# Side-chain changes in a nanobody against phosphoribosyl-ATP pyrophosphatase

The target was phosphoribosyl-ATP pyrophosphatase from Actinomycetes: MSIPVTPREVTRVTPVSPSRGAVPGAIPPRRRPVRHVEFPVVKTFEQLYAELAEKAATRPEGSGTVAQLDAGVHAIGKKIVEEAAEVWMAAEYESDEAAAEEISQLLYHLQVMMVARGLTPDDVYRYL

The starting nanobody, numbered sequentially along its chain, was: EVQLVESGGGLVQAGGSLRLSCVASGINPDLKFMAWYRQPPGNERDWVATILRDLTWYADSVKGRFTVSRDNAKNTLYLQMNSLEPEDTATYYCWDLVRNIWGQGTLVTVSS

Predicted structure:
Amino acid sequence: MSIPVTPREVTRVTPVSPSRGAVPGAIPPRRRPVRHVEFPVVKTFEQLYAELAEKAATRPEGSGTVAQLDAGVHAIGKKIVEEAAEVWMAAEYESDEAAAEEISQLLYHLQVMMVARGLTPDDVYRYL
Amino acid sequence: EVQLVESGGGLVQAGGSLRLSCVASGINPDLKFMAWYRQPPGNERDWVATILRDLTWYADSVKGRFTVSRDNAKNTLYLQMNSLEPEDTATYYCWDLVRNIWGQGTLVTVSS
Repeated sequence: MSIPVTPREVTRVTPVSPSRGAVPGAIPPRRRPVRHVEFPVVKTFEQLYAELAEKAATRPEGSGTVAQLDAGVHAIGKKIVEEAAEVWMAAEYESDEAAAEEISQLLYHLQVMMVARGLTPDDVYRYL
Repeated sequence: EVQLVESGGGLVQAGGSLRLSCVASGINPDLKFMAWYRQPPGNERDWVATILRDLTWYADSVKGRFTVSRDNAKNTLYLQMNSLEPEDTATYYCWDLVRNIWGQGTLVTVSS
């Protein structure tokens, strides 16, 4: 079974500013106001789905999502069950933050399955 | 089982247009998630375009010139190719990403 090398595929938007790696000899640019900077743009379920669908379509090198899609429905299904168990254990024994993180991982793997089957969020929502 | 058959290839002058078809046959051939690839002579297959439901993506080399579309009633995927260039010469394949099946291809030759 091929498992993505990155521990988690879910992308978190970090408000970390850009590439001005502070070159020692350069005048430090005024890049970042303290605490003024807004928090990262948080992806909605639909925005994450669009990102995953794009990865499936364009197949960027090193994508854990592409690797899971290539591994197929059986492998994706095993990840879903694994992540569901982690959600349960986090809810029983860990912090709210840990539980939310595990829930986000489960949602990610459900979306990978949706992409693998060519299902969209609307296809799922009509049964809610 | 689903089978894919491409057609519509042929010889065309640079600047011309062609429309390729990929007809799916078999039980419930849902063409929801499909792609076009092409293989220039002596080269590897290159991605051209993908369609998922109403979302489309194009390789930079074909953006603005090629359009992928689907007619579910006819179980047919299309690739409209306009402003063709000699570098578009290739065998064009359709790929069903859900079923992981490929068509046999249709040859497009663009003469200058």

All structures and binding outcomes below came from computation, and none was measured.

## The CDR1 and CDR2 contacts

After the change of binder Arg53 to Gln, the predicted affinity was lower than that of the starting design, the first incumbent. This CDR2 arginine had rested against Thr120 in a target loop, and the variant could not be placed reliably on the target. Glutamine is shorter and uncharged, so reach or charge may have mattered.

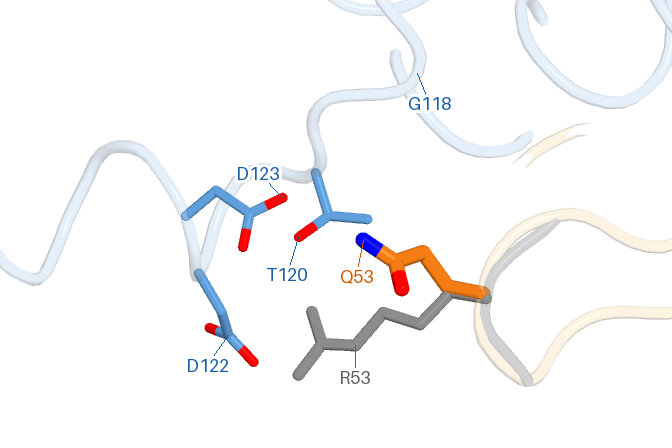
Arg53 to Gln, overlaid on the incumbent's pose near target Gly118, Thr120, Asp122 and Asp123, with the old side chain gray, the new one orange and target residues blue. Each close-up shows one of several predicted models, with close polar atoms joined by dashes; the text goes by what most predictions agree on, which may be fewer bonds.

With Phe33 changed to Leu in CDR1, binding was expected to decrease relative to the incumbent. The ring had lain against target Ala56, Val115 and Gly118, whereas the variant had no dependable pose. Leucine is also hydrophobic, but probably could not cover these small residues as a flat ring did.

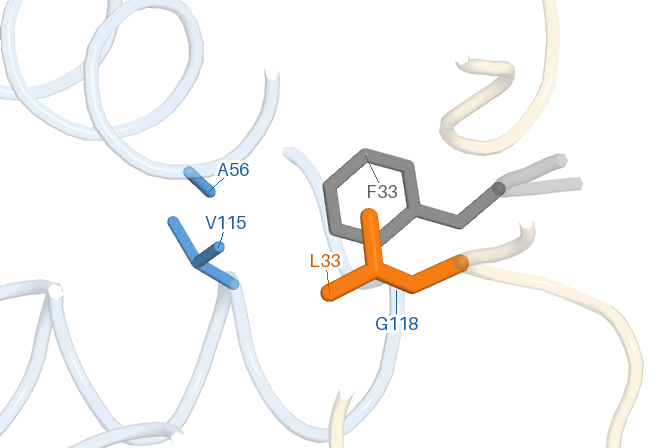
Phe33 to Leu, with target Ala56, Val115 and Gly118.

When it came to Thr50 to Ser together with Leu52 to Val, predicted binding got much worse. In CDR2, Thr50 had met target Ala57, and Leu52 had bridged target Tyr49 and Gly118. Each change removed a carbon from the interface, and the placement of the binder became uncertain. This variant could not separate their effects.

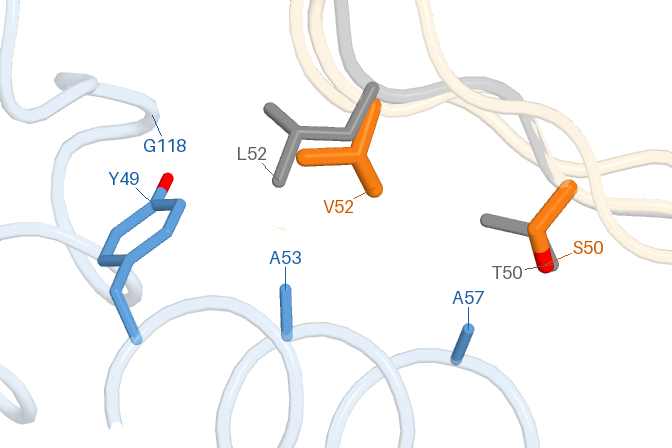
Thr50 to Ser and Leu52 to Val, overlaid on the incumbent's pose near target Tyr49, Ala53, Ala57 and Gly118.

Phe33 to Tyr was likely to be strongly detrimental to binding. The ring was retained, yet no credible complex emerged to preserve its contacts with target Ala56, Val115 and Gly118. The added hydroxyl may have lacked room, or been buried without a hydrogen-bonding partner.

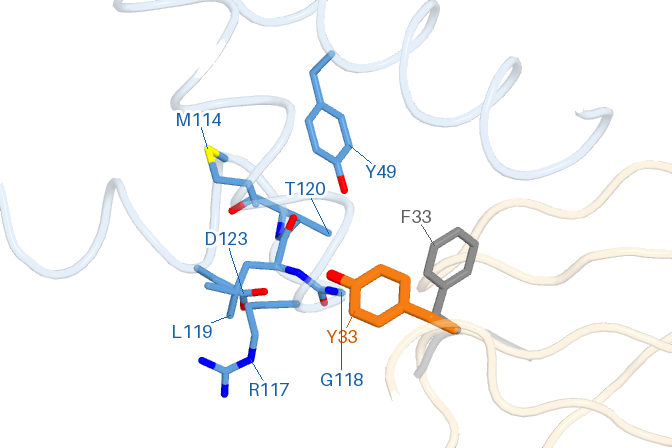
Phe33 to Tyr, overlaid on the incumbent's pose among target Tyr49, Met114, Arg117, Gly118, Leu119, Thr120 and Asp123.

With Phe33 changed to Ser, the modelled binder held the target less firmly. Its pose was again unresolved, and a small polar side chain presumably left the same three target residues uncovered. Taken together, the changes at position 33 suggested a need for phenylalanine's particular shape and nonpolar surface.

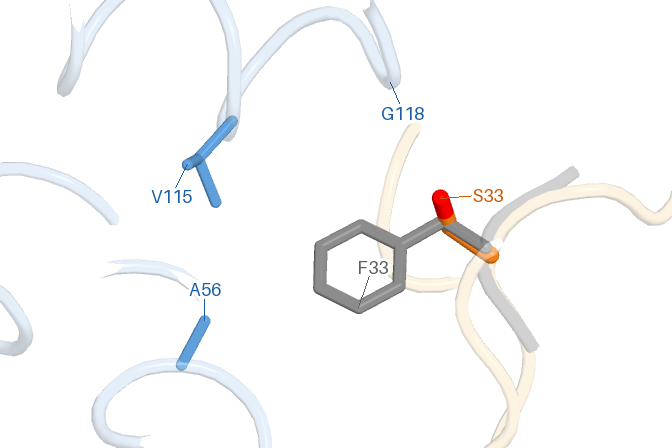
Phe33 to Ser, with target Ala56, Val115 and Gly118.

After Arg53 to Lys, the computed affinity was lower. The incumbent's contact with target Thr120 gave way to an uncertain pose, although the positive charge remained. Since glutamine had also fallen short, the site appeared to favor arginine's length or its broad guanidinium group.

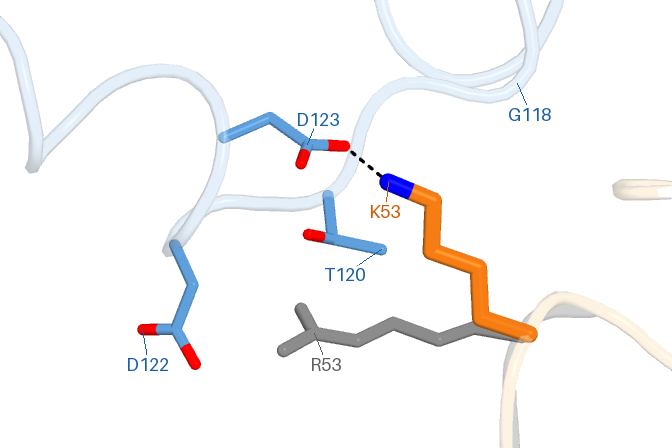
Arg53 to Lys, with target Gly118, Thr120, Asp122 and Asp123.

## The margins of CDR1 and CDR2

Once Leu55 was changed to Met in CDR2, binding was expected to increase. Leucine had made no persistent contact, while methionine grazed target Tyr49 and Thr120. Its longer, flexible chain probably reached a surface that branched leucine could not, though the contact was light. This variant became the incumbent.

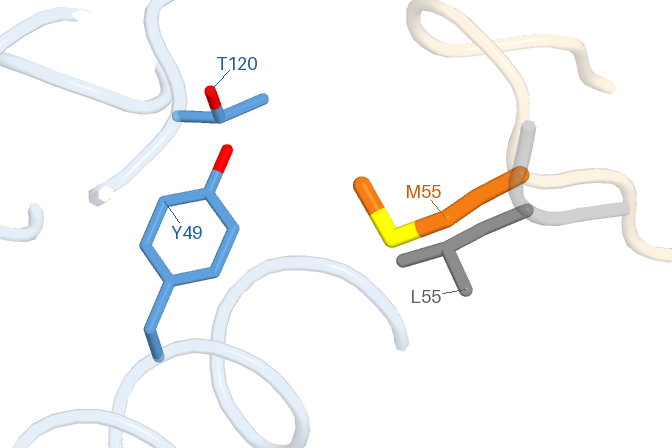
Leu55 to Met, with target Tyr49 and Thr120.

For Pro29 to Ala combined with Thr50 to Ser, predicted binding got much better, and both changes were carried forward. Position 29 in CDR1 had no lasting target contact before or after, and Ser50 met target Ala57 as threonine had. Binder Phe33 gained target Ala57 and lost Gly118. Binder Lys32 also left Gly118, lost its hydrogen bond to the backbone of target Arg117, and now lay near that residue's like charge.

These contacts did not explain the gain. Removing proline may have let CDR1 settle differently, but neither change was tested alone. The result did show that Ser50 could be accommodated, which cast suspicion on Val52 in the earlier pair.

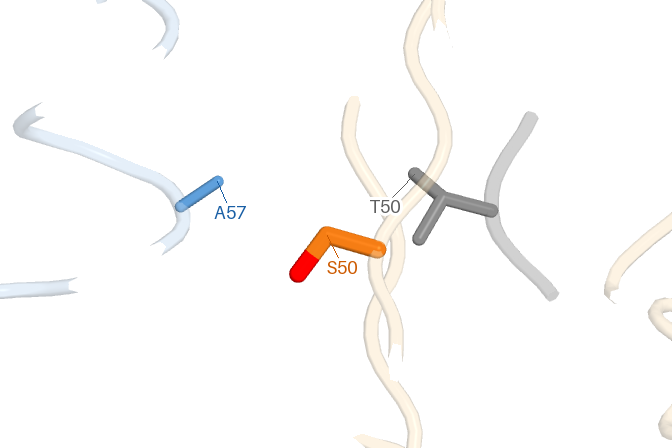
Thr50 to Ser, with target Ala57.

## The start of CDR3

Trp95 to Gln was likely to be detrimental to binding, relative to the new incumbent. Tryptophan had leaned against Arg59 in a target loop, and glutamine kept no regular contact. A broad aromatic ring suits the long side chain of arginine, and its loss apparently outweighed a contact gained between binder Leu52 and target Tyr49.

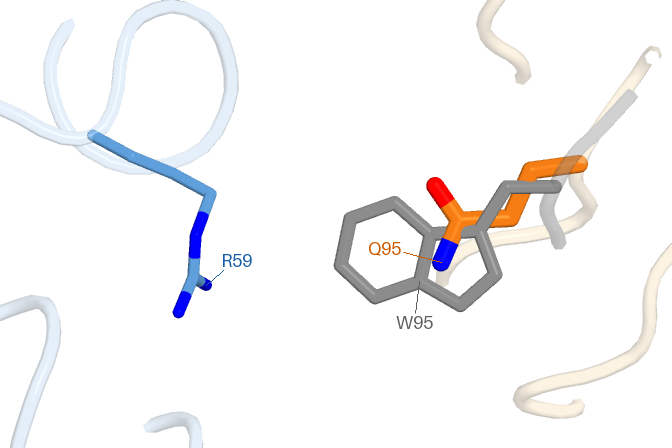
Trp95 to Gln, with target Arg59.

With Leu97 changed to Gln, the binder was predicted to hold the target more firmly. Leucine had only brushed target Ala56, whereas glutamine formed a hydrogen bond to that residue's backbone. An amide can pair with main-chain atoms as a hydrocarbon cannot, which plausibly accounted for the gain. Gln97 joined Met55, Ala29 and Ser50 in the incumbent.

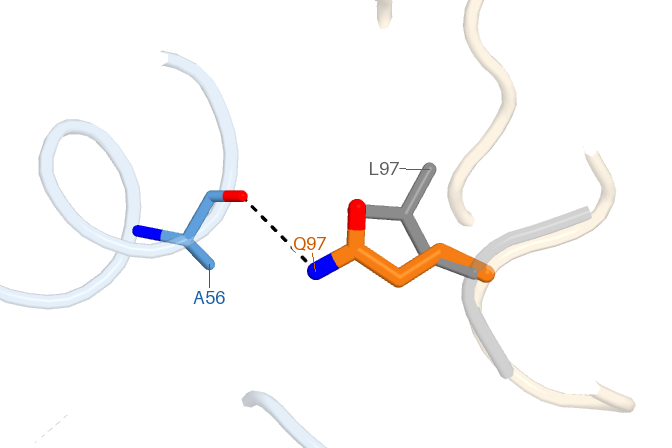
Leu97 to Gln, with target Ala56.

## The surface around target Ala57 and Gly118

After Phe33 to Pro and Leu52 to Phe were made together, the predicted affinity was far lower. In the incumbent, Phe33 covered target Ala56, Ala57 and Val115, and Leu52 sat against target Gly118. The variant yielded no trustworthy pose. Proline removed the aromatic ring and constrained the backbone, while phenylalanine added bulk at position 52, so either could have been responsible.

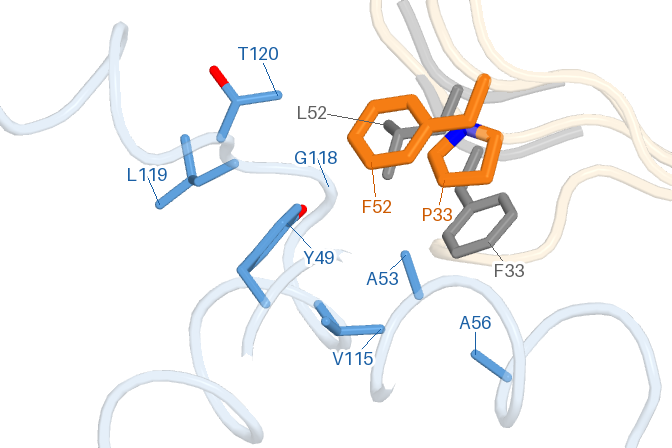
Phe33 to Pro and Leu52 to Phe, with target Tyr49, Ala53, Ala56, Val115, Gly118, Leu119 and Thr120.

With Leu52 to Tyr as the only change, binding was expected to decrease sharply. No well-defined complex replaced the one in which leucine met target Gly118. Contact with glycine brings a side chain close to the main chain, where a rigid ring may not have fitted. The variants containing Val52 and Phe52 were also consistent with a narrow size preference.

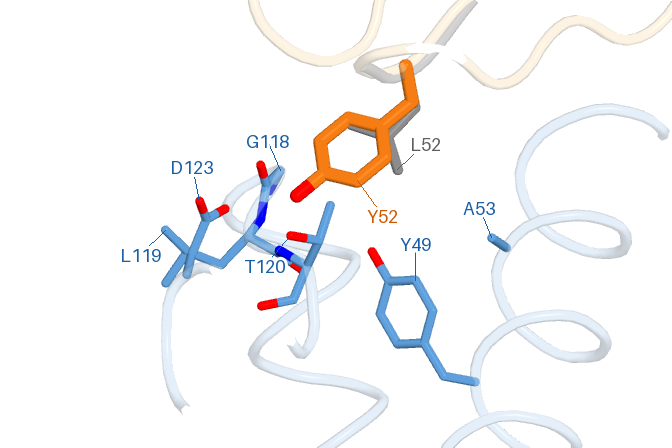
Leu52 to Tyr, overlaid on the incumbent's pose near target Tyr49, Ala53, Gly118, Leu119, Thr120 and Asp123.

In the case of Ser50 to Leu, modelled binding got much worse. Serine had fitted against Ala57 on a target helix, and with leucine the binder's position was in doubt. Both serine and threonine had been accommodated here, so the larger side chain probably prevented a close approach.

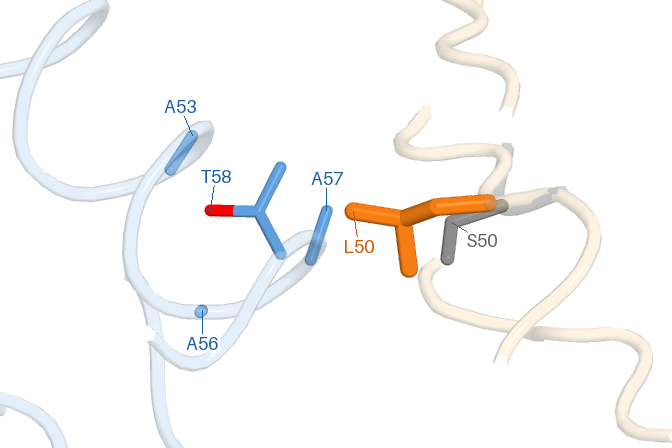
Ser50 to Leu, overlaid on the incumbent's pose near target Ala53, Ala56, Ala57 and Thr58.

Ser50 to Tyr, paired with Met55 to Leu, was likely to be highly detrimental to binding. Serine's contact with target Ala57 and methionine's light touch on target Tyr49 and Thr120 gave way to an unreliable pose. Leu55 had been compatible with a defined complex in the starting design, so crowding by tyrosine seemed the likelier cause, although the reversion may have contributed.

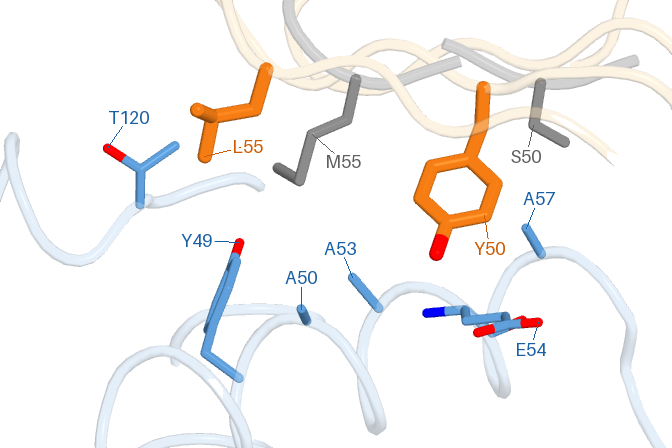
Ser50 to Tyr and Met55 to Leu, with target Tyr49, Ala50, Ala53, Glu54, Ala57 and Thr120.

## CDR3 and the helix end at target Arg117

With Phe33 to Ile and Val98 to Ala, the modelled binder held the target far less firmly. Isoleucine kept target Ala56 but lost Ala57 and Val115. In CDR3, valine had rested on target Arg117, whereas alanine only skimmed target Ala116. The pose shifted, perhaps because two nonpolar supports had shrunk at once, and their separate costs remained unknown.

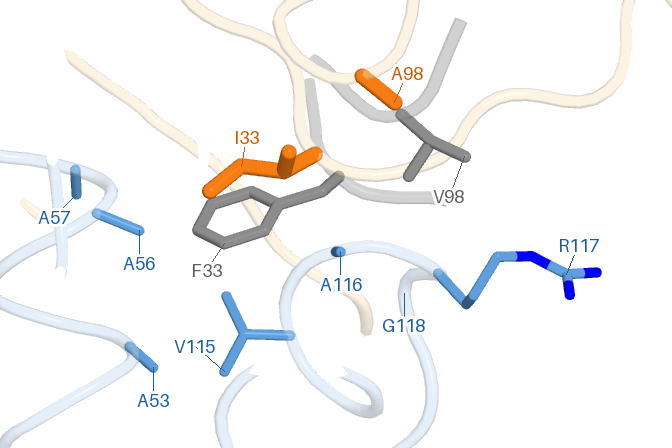
Phe33 to Ile and Val98 to Ala, with target Ala53, Ala56, Ala57, Val115, Ala116, Arg117 and Gly118.

After Trp95 to Phe and Val98 to Asn, the computed affinity was much lower. Tryptophan's contact with target Arg59, only faint in this incumbent, was not maintained by phenylalanine. Asparagine traded valine's contact with target Arg117 for hydrogen bonds to the backbone of target Val115 and Ala116, and binder Lys32 regained target Gly118. The new bonds may not have repaid the cost of shedding water and losing packing, but neither change could be blamed alone.

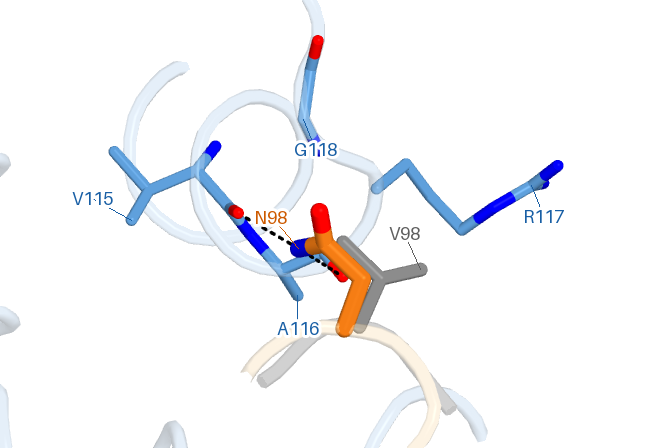
Val98 to Asn, with target Val115, Ala116, Arg117 and Gly118.

Once Val98 was changed to Thr, binding was expected to stay about level with the incumbent, which was retained. Threonine lay against target Arg117 just as valine had. The two have nearly the same size and both branch at the beta carbon, suggesting that shape mattered more here than a fully nonpolar surface.

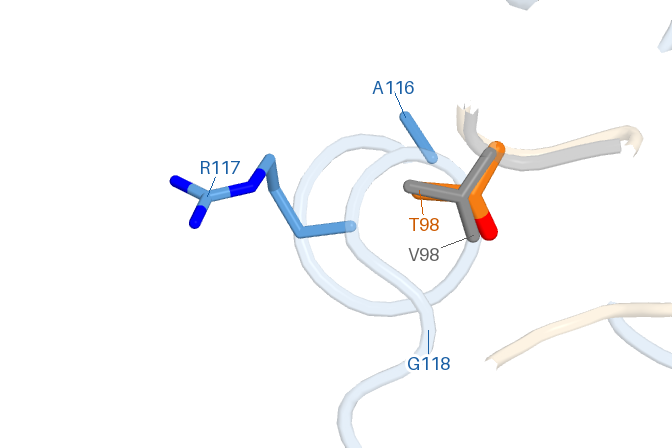
Val98 to Thr, with target Ala116, Arg117 and Gly118.

As for Val98 to Leu, predicted binding got worse. Firm contact with target Arg117 became a set of glancing contacts from target Val115 through Gly118. Binder Lys32 met Gly118 and binder Arg53 hydrogen-bonded to its backbone, but binder Phe33 lost target Val115. The longer side chain seemed to disturb the neighboring fit, and the incumbent stood.

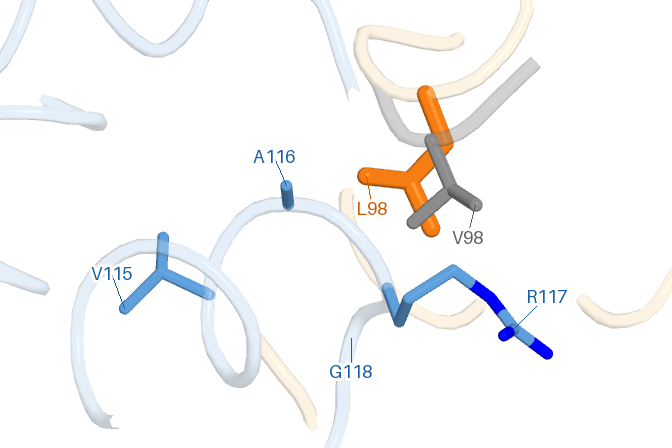
Val98 to Leu, with target Val115, Ala116, Arg117 and Gly118.

## The interface as a whole

The best design combined Pro29 to Ala, Thr50 to Ser, Leu55 to Met and Leu97 to Gln. It had a confidently modelled interface and was predicted to bind far better than the starting nanobody.

Its sequence was: EVQLVESGGGLVQAGGSLRLSCVASGINADLKFMAWYRQPPGNERDWVASILRDMTWYADSVKGRFTVSRDNAKNTLYLQMNSLEPEDTATYYCWDQVRNIWGQGTLVTVSS

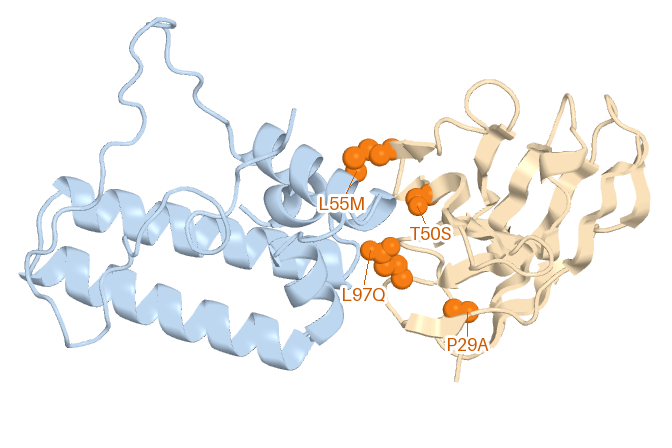
The final complex, with the target pale blue, the binder pale orange and the side chains that differ from the start as orange spheres.

The predictions favored close, size-matched packing against the target's small residues. The binder needed phenylalanine at 33 over target Ala56, Ala57 and Val115, a small side chain at 50 against target Ala57, and leucine at 52 against target Gly118. Two binder tryptophans, never varied, extended this surface. Framework Trp47 met target Ala57 and Thr58 and hydrogen-bonded to the Ala57 backbone, while CDR2 Trp57 covered target Ala53, Glu54 and Ala57.

Around that core, the predictions favored binder Arg53, which met target Thr120 and formed a salt bridge with target Asp123, and binder Gln97, which bonded to the backbone of target Ala56. They also favored flexible methionine at 55, tryptophan at 95, compact valine or threonine at 98, and Ala29 as a pair with Ser50. They weighed against replacing Phe33 or Arg53, adding bulk at 50, 52 or 98, and accepting new hydrogen bonds at the expense of a close fit.